The target is the large ribosomal subunit protein uL22 from the Terrabacteria group, possibly a single domain of it.

Target sequence: MEVKAIIKGVRISPIKLRLTADMIRGKSVSEAKNIVNNYNSKPARIIKKALDSVVANAVNNNKLDENKLYVKEVRIDMGQVLKRRVPGSRGSIDKNDHRTSHVVIVVDEK

Starting nanobody, numbered sequentially along the chain: QVQLVESGGGLVQAGGSLRLSCAASGSTFDINAMGWYRQAPGKQRELVAAISNRGYIDYADSVKGRFTLSRDNAKNTVYLQMNSLKPEDTAVYYCNVVANGAYWGQGTQVTVSS

Co-folded model of the target and the binder:
């Protein structure tokens, strides 16, 4: 049985999240938790929150055995780019663009 | 289980360069992310750079632009090219498989003199 979680509007670019996504894709939930707990980075903390959410849903809401779960898919989609004009600024390429991402994580039983 | 051997450390003057190598043996190198960590005396071990099995790389801010991480899956080896070295880069450097942080080797000492 697959269980999915989506975290939208994460204020980290997709490229930075994909390193951590690669680290946990295909791993057991136990291994994935170890990776994100011991990998000290901002993207890893976001992936940890997504992982904890989907595991809690799988265990508490769907009554799955955490020991049989593995990370089937981690997909990082580009979210909306938040653009704005700073009042009084000289007009040029605006470096205040805020990259956002959507984190899709799927766990499944082995 | 992965066995890891770090090499390439030494004494170098500030502004100099070193290239660290990490040779892995065992069955899972090509499916794992690999990382270089460092630990100065009295400090916590910190991640310096990591590379995923698909080639995504992240660097600590303190080394970005000066260090380059690469991997050679045919030789089961990762390399850390360290340029523009500073005294604050002095530490024991460790290579590890990120997914399996229980295995730490002896590391390789890097000392950067003024």
């Amino acid at each position: 049985m697959e269980v999915k979680a989506i975290i939208k509007g994460v204020r980290i670019s997709p490229i930075k999240l994909r390193l951590t996504a690669d680290m946990i894709r295909g791993k057991s939930v136990s291994e994935a938790k170890n990776i994100v707990n011991n990998y000290n980075s901002k993207p890893a903390r976001i992936i940890k929150k997504a992982l904890d959410s989907v595991v809690a849903n799988a265990v508490n809401n769907n009554k799955l055995d955490e020991n049989k779960l593995y990370v089937k898919e981690v997909r990082i989609d580009m979210g909306q780019v938040l653009k704005r004009r700073v009042p009084g600024s000289r007009g040029s390429i605006d470096k205040n663009d805020h990259r956002t991402s959507h984190v899709v994580i799927v766990v499944d039983e082995k | 289980q992965v066995q890891l051997v770090e090499s390439g450390g030494g004494l170098v003057q500030a502004g100099g360069s070193l290239r660290l190598s990490c040779a892995a043996s065992g069955s899972t190198f090509d499916i794992n992310a690999m990382g270089w960590y460092r630990q100065a005396p009295g400090k916590q071990r910190e991640l310096v750079a990591a590379i995923s099995n698909r080639g995504y790389i992240d660097y600590a801010d303190s080394v970005k632009g000066r260090f380059t991480l690469s991997r050679d899956n045919a030789k089961n080896t990762v390399y850390l090219q360290m340029n523009s070295l500073k005294p604050e880069d002095t530490a024991v450097y460790y290579c590890n498989v990120v997914a399996n942080g229980a295995y730490w080797g002896q590391g390789t000492q890097v000392t950067v003199s003024s």

All structures and outcomes here are computed by structure prediction, and no binding was measured.

## Step 1: Y56D

Tyr56, in the binder's CDR2, lies against Arg18 and Leu19 on a target helix. With aspartate there, predicted binding is reduced and the complex has no reliable pose. Although an acid might pair with Arg18, it probably cannot replace the broad ring as a cover for Leu19. The starting design remains the reference.

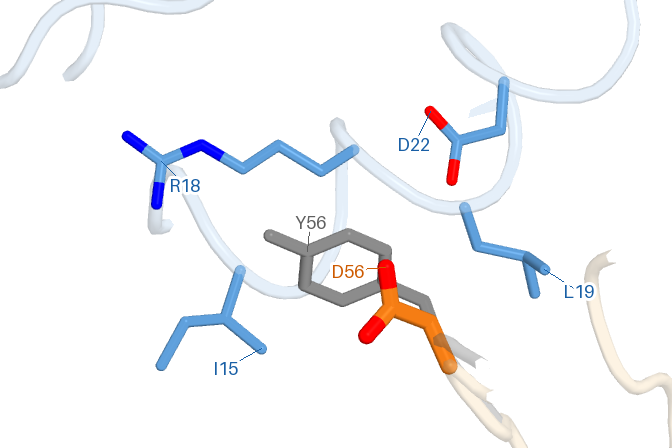
Y56D overlaid on the reference pose near target Ile15, Arg18, Leu19 and Asp22, with the old side chain gray, the new one orange and target residues blue. The close-ups each come from a single predicted structure, whose polar contacts are dashed; the description keeps to bonds found in a majority of the models.

## Step 2: R54Y + A99F

Arg54 in CDR2 forms a salt bridge with target Asp22 and also rests against the like-charged Arg25. Ala99 in CDR3 touches target Ile35. The double replacement is a poorer predicted binder, with no dependable placement. Either the lost charge pair or crowding by phenylalanine could be responsible.

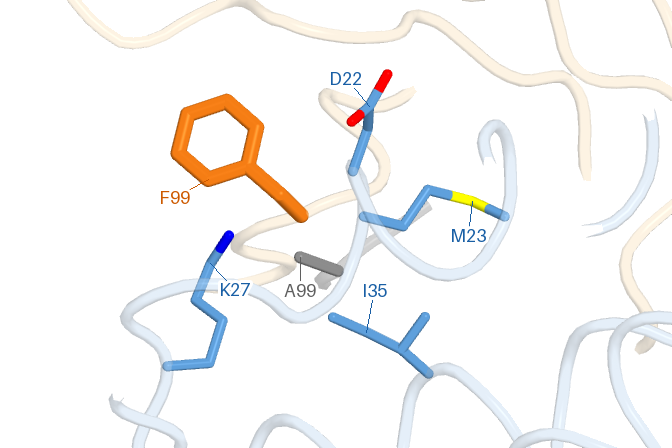
A99F with target Asp22, Met23, Lys27 and Ile35.

## Step 3: S52D

Ser52 in CDR2 hydrogen-bonds to target Asp22 and sits against Leu19. Predicted affinity is lower with aspartate, and the docking becomes uncertain. The likely cause is that a small hydrogen-bond donor gives way to a negative charge facing another negative charge.

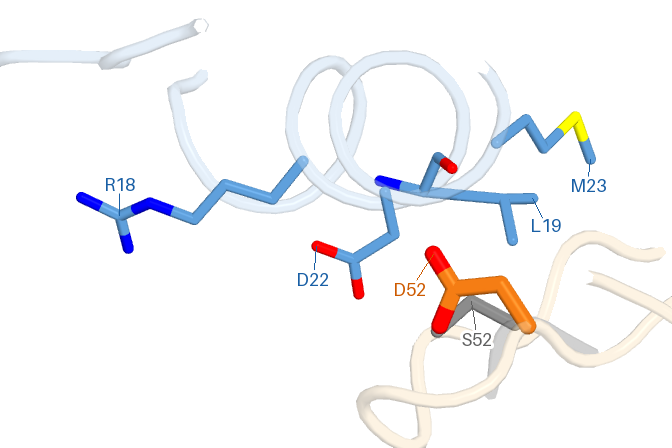
S52D on the reference pose, with target Arg18, Leu19, Asp22 and Met23.

## Step 4: S52Y

The same serine, tucked against target Leu19 and Asp22, becomes tyrosine. This is predicted to be harmful, and no trustworthy pose emerges. Tyrosine keeps a hydroxyl but carries it much farther out, so together with step 3 this suggests that the site needs a short donor.

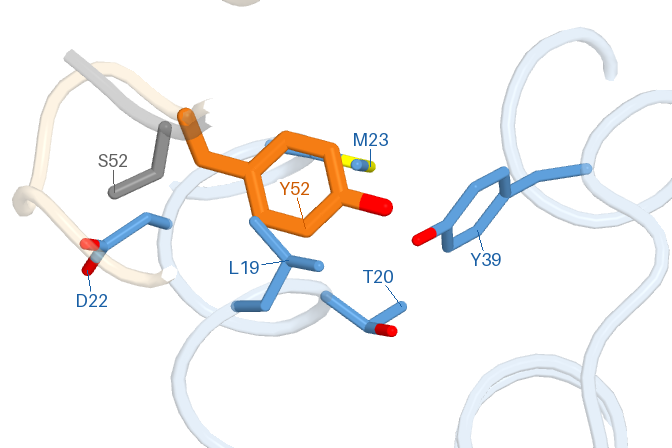
S52Y on the reference pose, among target Leu19, Thr20, Asp22, Met23 and Tyr39.

## Step 5: N53V + V98I

Asn53 in CDR2 only grazes target Asp22, while Val98 in CDR3 nestles against target Met23 and Tyr39. The modelled interaction gets weaker and its geometry is unresolved. Isoleucine may overfill a snug hydrophobic contact, or valine may disturb the CDR2 turn; the two effects cannot be separated.

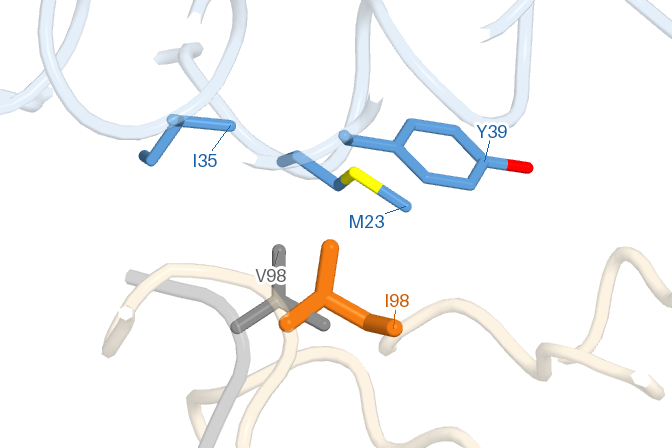
V98I beside target Met23, Ile35 and Tyr39.

## Step 6: R54Y + G101S

Arg54, the salt-bridge partner of target Asp22, is replaced along with CDR3's Gly101, which has no consistent target contact. Predicted binding is reduced, again without a credible pose. R54Y is shared with step 2, which casts suspicion on it, though it is not tested alone.

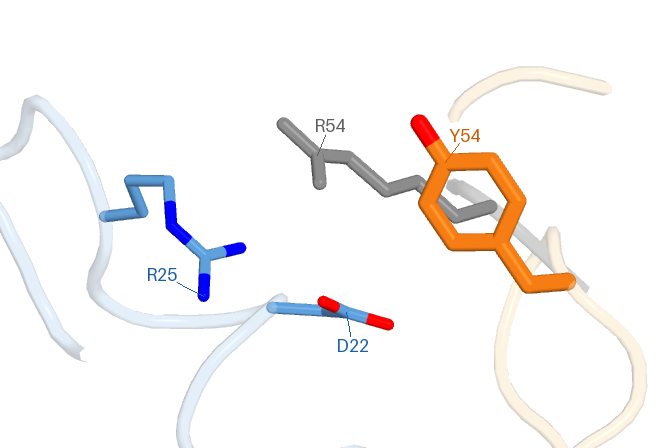
R54Y next to target Asp22 and Arg25.

## Step 7: S52Y + G101D

This step changes Ser52, which contacts target Leu19 and Asp22, and Gly101, which holds no steady contact. The result is a poorer predicted binder that cannot be placed with confidence. S52Y has that effect by itself, so little is learned about Asp101 except that it offers no rescue.

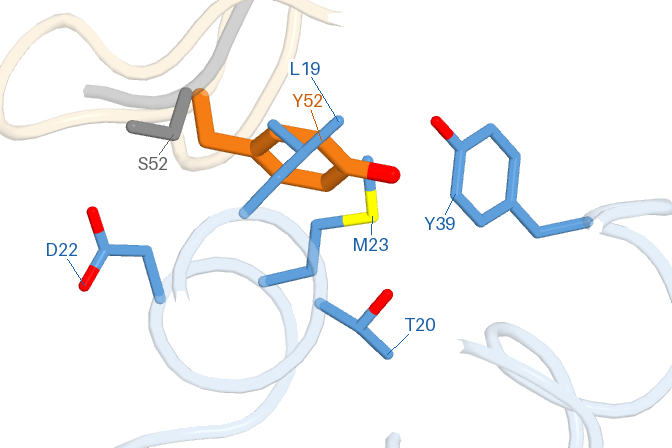
S52Y overlaid on the reference pose, with target Leu19, Thr20, Asp22, Met23 and Tyr39.

## Step 8: R54E

Arg54 lies between opposite charges on the target, Asp22 and Arg25, and this replacement reverses its own. Predicted affinity is lower, and the pose is unreliable. Glutamate could in principle pair with Arg25, but it would also repel Asp22. Along with the tyrosine variants, this suggests that suiting Asp22 matters more than relieving repulsion from Arg25.

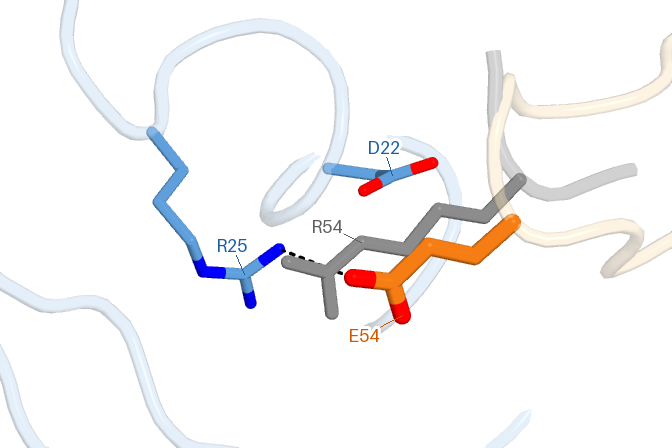
R54E with target Asp22 and Arg25.

## Step 9: N32D + D58E

Asn32 in CDR1 lightly touches target Lys27, and Asp58 in CDR2 brushes target Leu19 and Tyr39. Together the replacements are predicted to be harmful, leaving no well-defined complex. Such faint starting contacts do not explain the result, particularly as an acid near Lys27 looks reasonable.

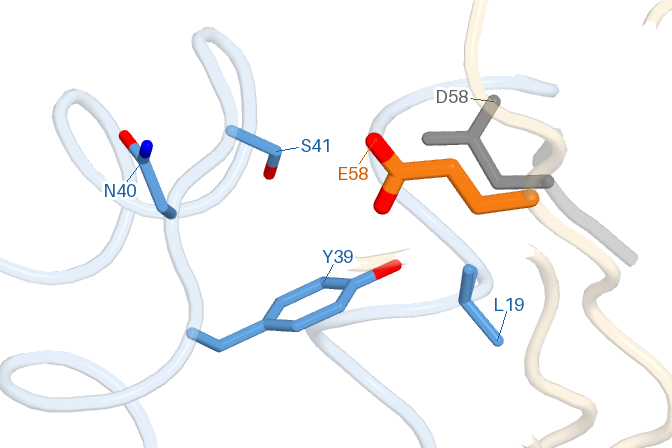
D58E on the reference pose, near target Leu19, Tyr39, Asn40 and Ser41.

## Step 10: D58T

Asp58, in marginal contact with target Leu19 and Tyr39, now changes alone. Predicted binding is essentially unchanged. The nanobody adopts a different pose, in which Thr58 meets target Met23. Such a move after one small change suggests that the starting pose is loosely determined. The replacement is not kept.

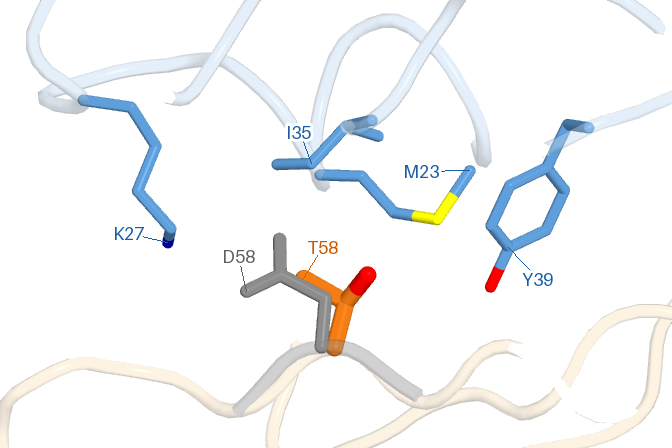
D58T with the old binder laid onto the new pose, beside target Met23, Lys27, Ile35 and Tyr39.

## Step 11: N100R

Asn100 in CDR3 makes no lasting contact with the target. With arginine in its place, predicted binding is improved, and this design becomes the reference. Arg100 has no steady partner in this model either, so the contacts leave the gain unexplained. An effect on loop shape or longer-range electrostatics is possible.

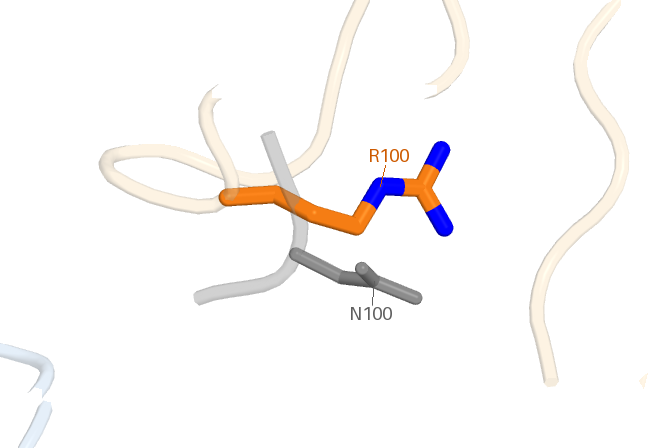
N100R with the old binder laid onto the new pose, and no target residue near enough to draw.

## Step 12: A33N + R54N

Ala33 in CDR1 sits on target Met23. Arg54 still lies against Asp22 and Arg25, though without a clear salt bridge in this reference. Predicted affinity is much lower, and no convincing pose remains. A polar amide probably suits the methionine badly, and Asn54 lacks arginine's reach and charge; either or both may matter.

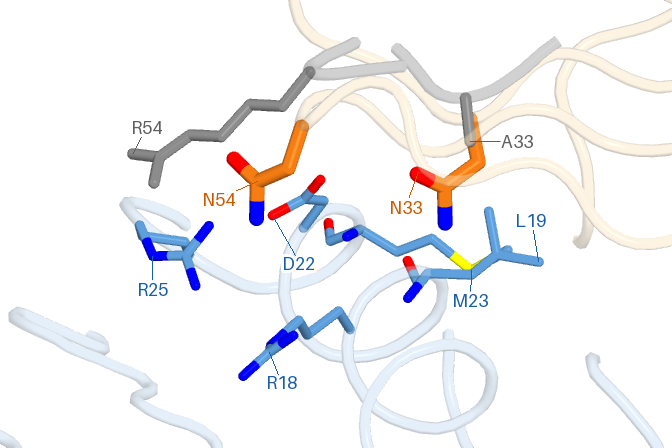
A33N + R54N on the reference pose, with target Arg18, Leu19, Asp22, Met23 and Arg25.

## Step 13: N53T + Y56W

Asn53 skims target Asp22, and Tyr56 covers target Arg18 and Leu19. The modelled interaction gets much weaker, with the binder's position left uncertain. Tryptophan preserves aromatic character but may be too large for this spot. Asn53 is also lost in step 5, however, so a disturbed CDR2 turn is just as plausible.

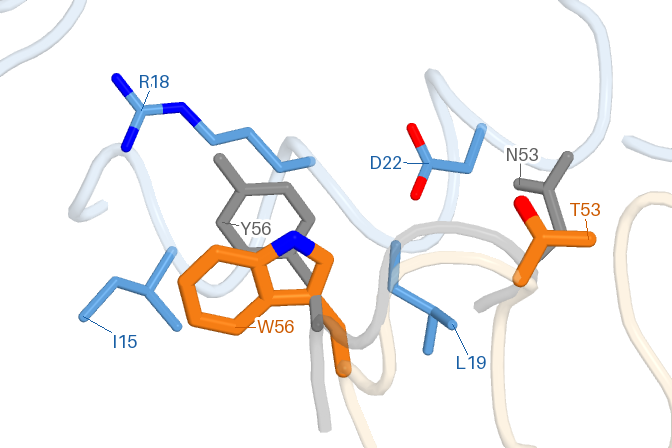
Y56W + N53T near target Ile15, Arg18, Leu19 and Asp22.

## Step 14: F29S + A33V

Both positions are in CDR1: Phe29 has no stable target contact, and Ala33 touches target Met23. The pair gives a far better predicted binder and is carried forward in the new reference.

Ser29 stays clear of the target, while Val33 reaches Leu19, Asp22 and Met23. The pose shifts, so that binder Asn32 hydrogen-bonds to the Asp22 backbone and to Lys27. Framework Tyr37 takes over from Leu47 against target Tyr39, binder Ser52 leaves Leu19, and binder Lys64 is no longer near the like-charged target Lys16. Valine probably fills a hydrophobic gap that alanine leaves open and the asparagine of step 12 suits poorly. Still, Ser29 could help by reshaping CDR1, and neither replacement can take sole credit.

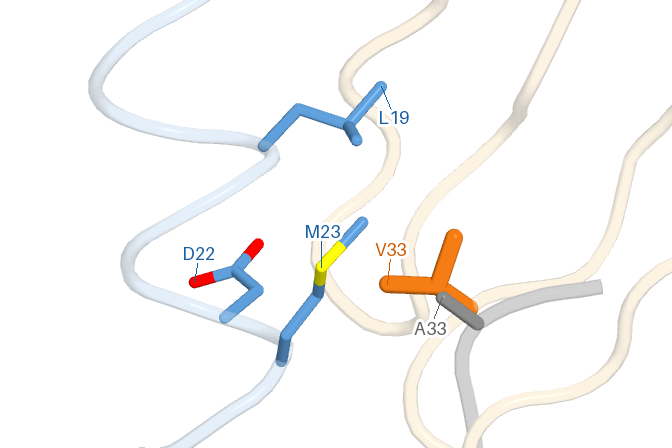
A33V with target Leu19, Asp22 and Met23.

## Step 15: I51P

Ile51, at the start of CDR2, makes only glancing contact with target Leu19. Proline here is predicted to be very harmful, and the complex loses its defined pose. The cause is probably structural: proline removes a backbone hydrogen-bond donor and may distort the strand leading to Ser52, Arg54 and Tyr56.

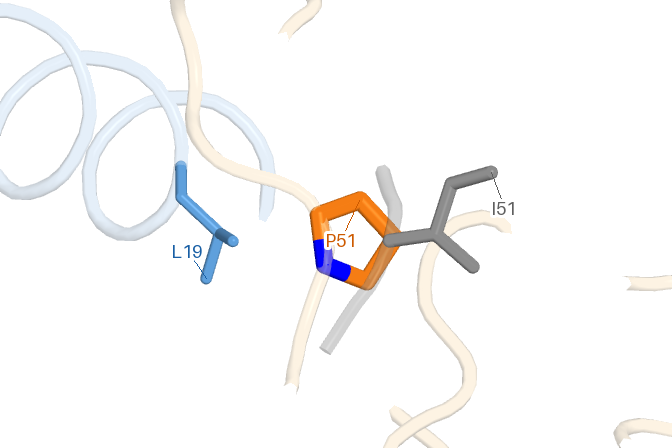
I51P on the reference pose, next to target Leu19.

## Step 16: S52R + G101E

Ser52 retains its hydrogen bond to target Asp22, and Gly101 now just reaches target Ile35. Predicted binding is sharply reduced, with no reliable docking. Arginine complements Asp22 in charge but likely lacks room, consistent with the other larger residues tried at 52. Glu101 may add to the loss.

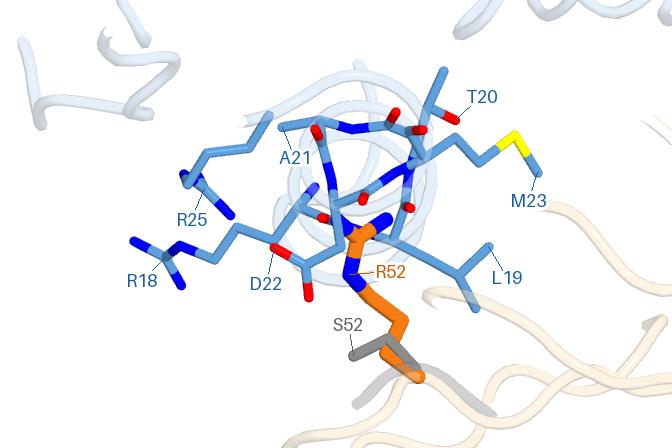
S52R on the reference pose, with target residues including Arg18, Leu19, Asp22, Met23 and Arg25.

## Step 17: D30N + D58G

Asp30 in CDR1 grazes target Lys27, while Asp58, in the current pose, forms a salt bridge with target Lys16. Predicted affinity is higher with both acids replaced, and this variant becomes the reference. Asn30 has no steady contact, and Gly58 only brushes target Ile15 and Leu19. The salt bridge is thus dispensable in the model. Removing a side chain may let CDR2 settle against the helix, but the contacts do not establish this or show which replacement helps.

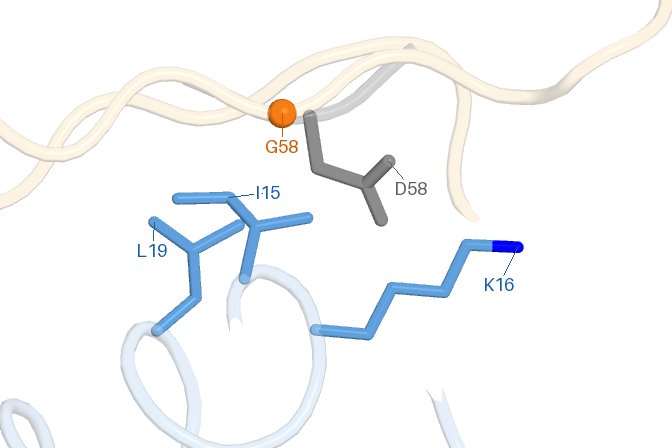
D58G near target Ile15, Lys16 and Leu19.

## Step 18: N32H + Y59E

Asn32 hydrogen-bonds to target Lys27 and to the backbone of Asp22 and Arg25. Tyr59, in CDR2, has slight contact with target Lys16. The variant is a much poorer predicted binder. His32 keeps the bonds to Asp22 and Lys27 but loses the one to Arg25, and binder Tyr56 slips off target Ile15. Glu59 gains no salt bridge with Lys16. Asparagine's amide may fit this hydrogen-bond network better than histidine or the aspartate of step 9, although neither is tested alone.

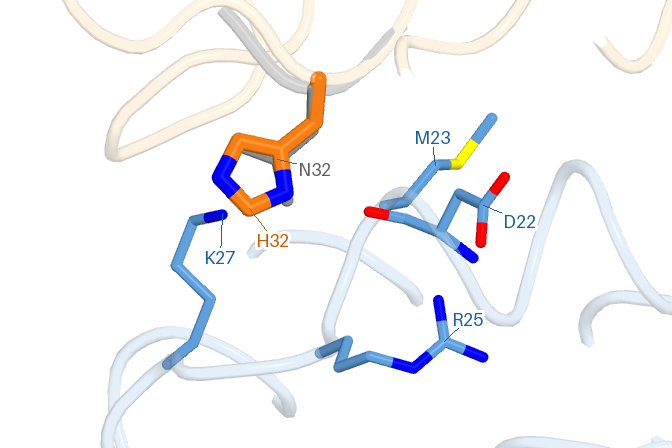
N32H with target Asp22, Met23, Arg25 and Lys27.

## Step 19: Y56R + G101T

Tyr56 spans target Ile15, Arg18 and Leu19, and Gly101 is at the edge of target Ile35. With these replacements the modelled interaction gets far weaker, and the reference stands.

Arg56 forms a salt bridge with Asp22, but it leaves Ile15 and lies near the positive Arg18 and Arg25. Thr101 meets target Asn38, and binder Asn32 and Val98 pick up contacts with Met23 and Tyr39, respectively. Meanwhile Asn32 loses its bonds to the target backbone, and Val33 leaves Asp22. The added contacts apparently do not repay those losses and the repulsion, though Thr101's share is unknown.

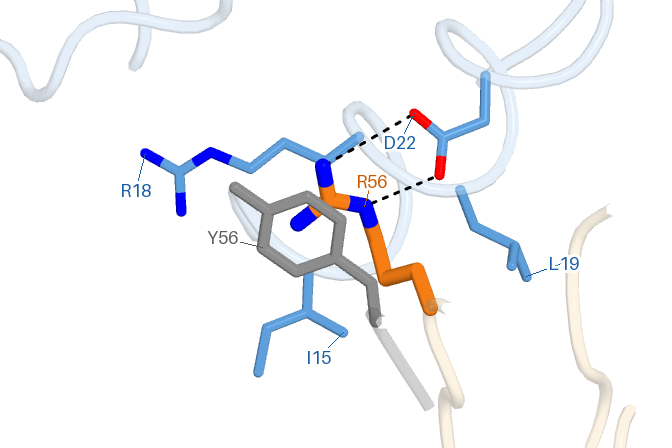
Y56R among target Ile15, Arg18, Leu19 and Asp22.

## The resulting design

The best design, from step 17, carries F29S + D30N + A33V + D58G + N100R. Its predicted binding is greatly improved over the start, and its interface is modelled with confidence.

Final sequence: QVQLVESGGGLVQAGGSLRLSCAASGSTSNINVMGWYRQAPGKQRELVAAISNRGYIGYADSVKGRFTLSRDNAKNTVYLQMNSLKPEDTAVYYCNVVARGAYWGQGTQVTVSS

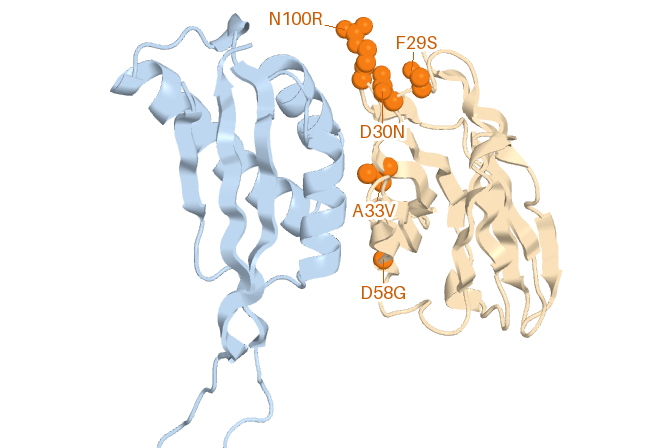
The whole final complex, with the target pale blue, the binder pale orange and side chains that differ from the start as orange spheres.

## What the predictions favor

The interface centers on the target helix running through Ile15, Arg18, Leu19, Asp22 and Met23. Around Asp22, the predictions favor a small hydrogen-bond donor at binder position 52, arginine at 54, and asparagine at 32, which bonds to the target backbone and Lys27. The hydrophobic surface appears to suit modest side chains: Val33 on Met23, Ala50 on Leu19, and Val98 on Met23 and Ile35. Tyrosine at 56 covers Ile15, Arg18 and Leu19, and no variant replacing it does as well.

CDR3 and the framework hold the other side. Binder Tyr37, Asn96, Ala102 and Trp104 surround target Tyr39, with hydrogen bonds from Asn96 to Tyr39 and from Trp104 to Asn38; these positions are untested. The Ala99 backbone bonds to target Lys27. Arg100 forms a salt bridge with target Glu31 in the final model, although that bond is absent when the replacement first appears.

The predictions argue against bulk or charge at 52, an acid at 54 or 56, and proline at 51. Position 58 can do without its acid. Replacing Asn53 or Gly101, enlarging Val98 or Ala99, and making position 33 polar all accompany lower predicted affinity, but only in combinations, so those cautions are weaker. Overall, the predictions favor close packing and well-placed hydrogen bonds over adding size or charge merely because a possible partner is nearby.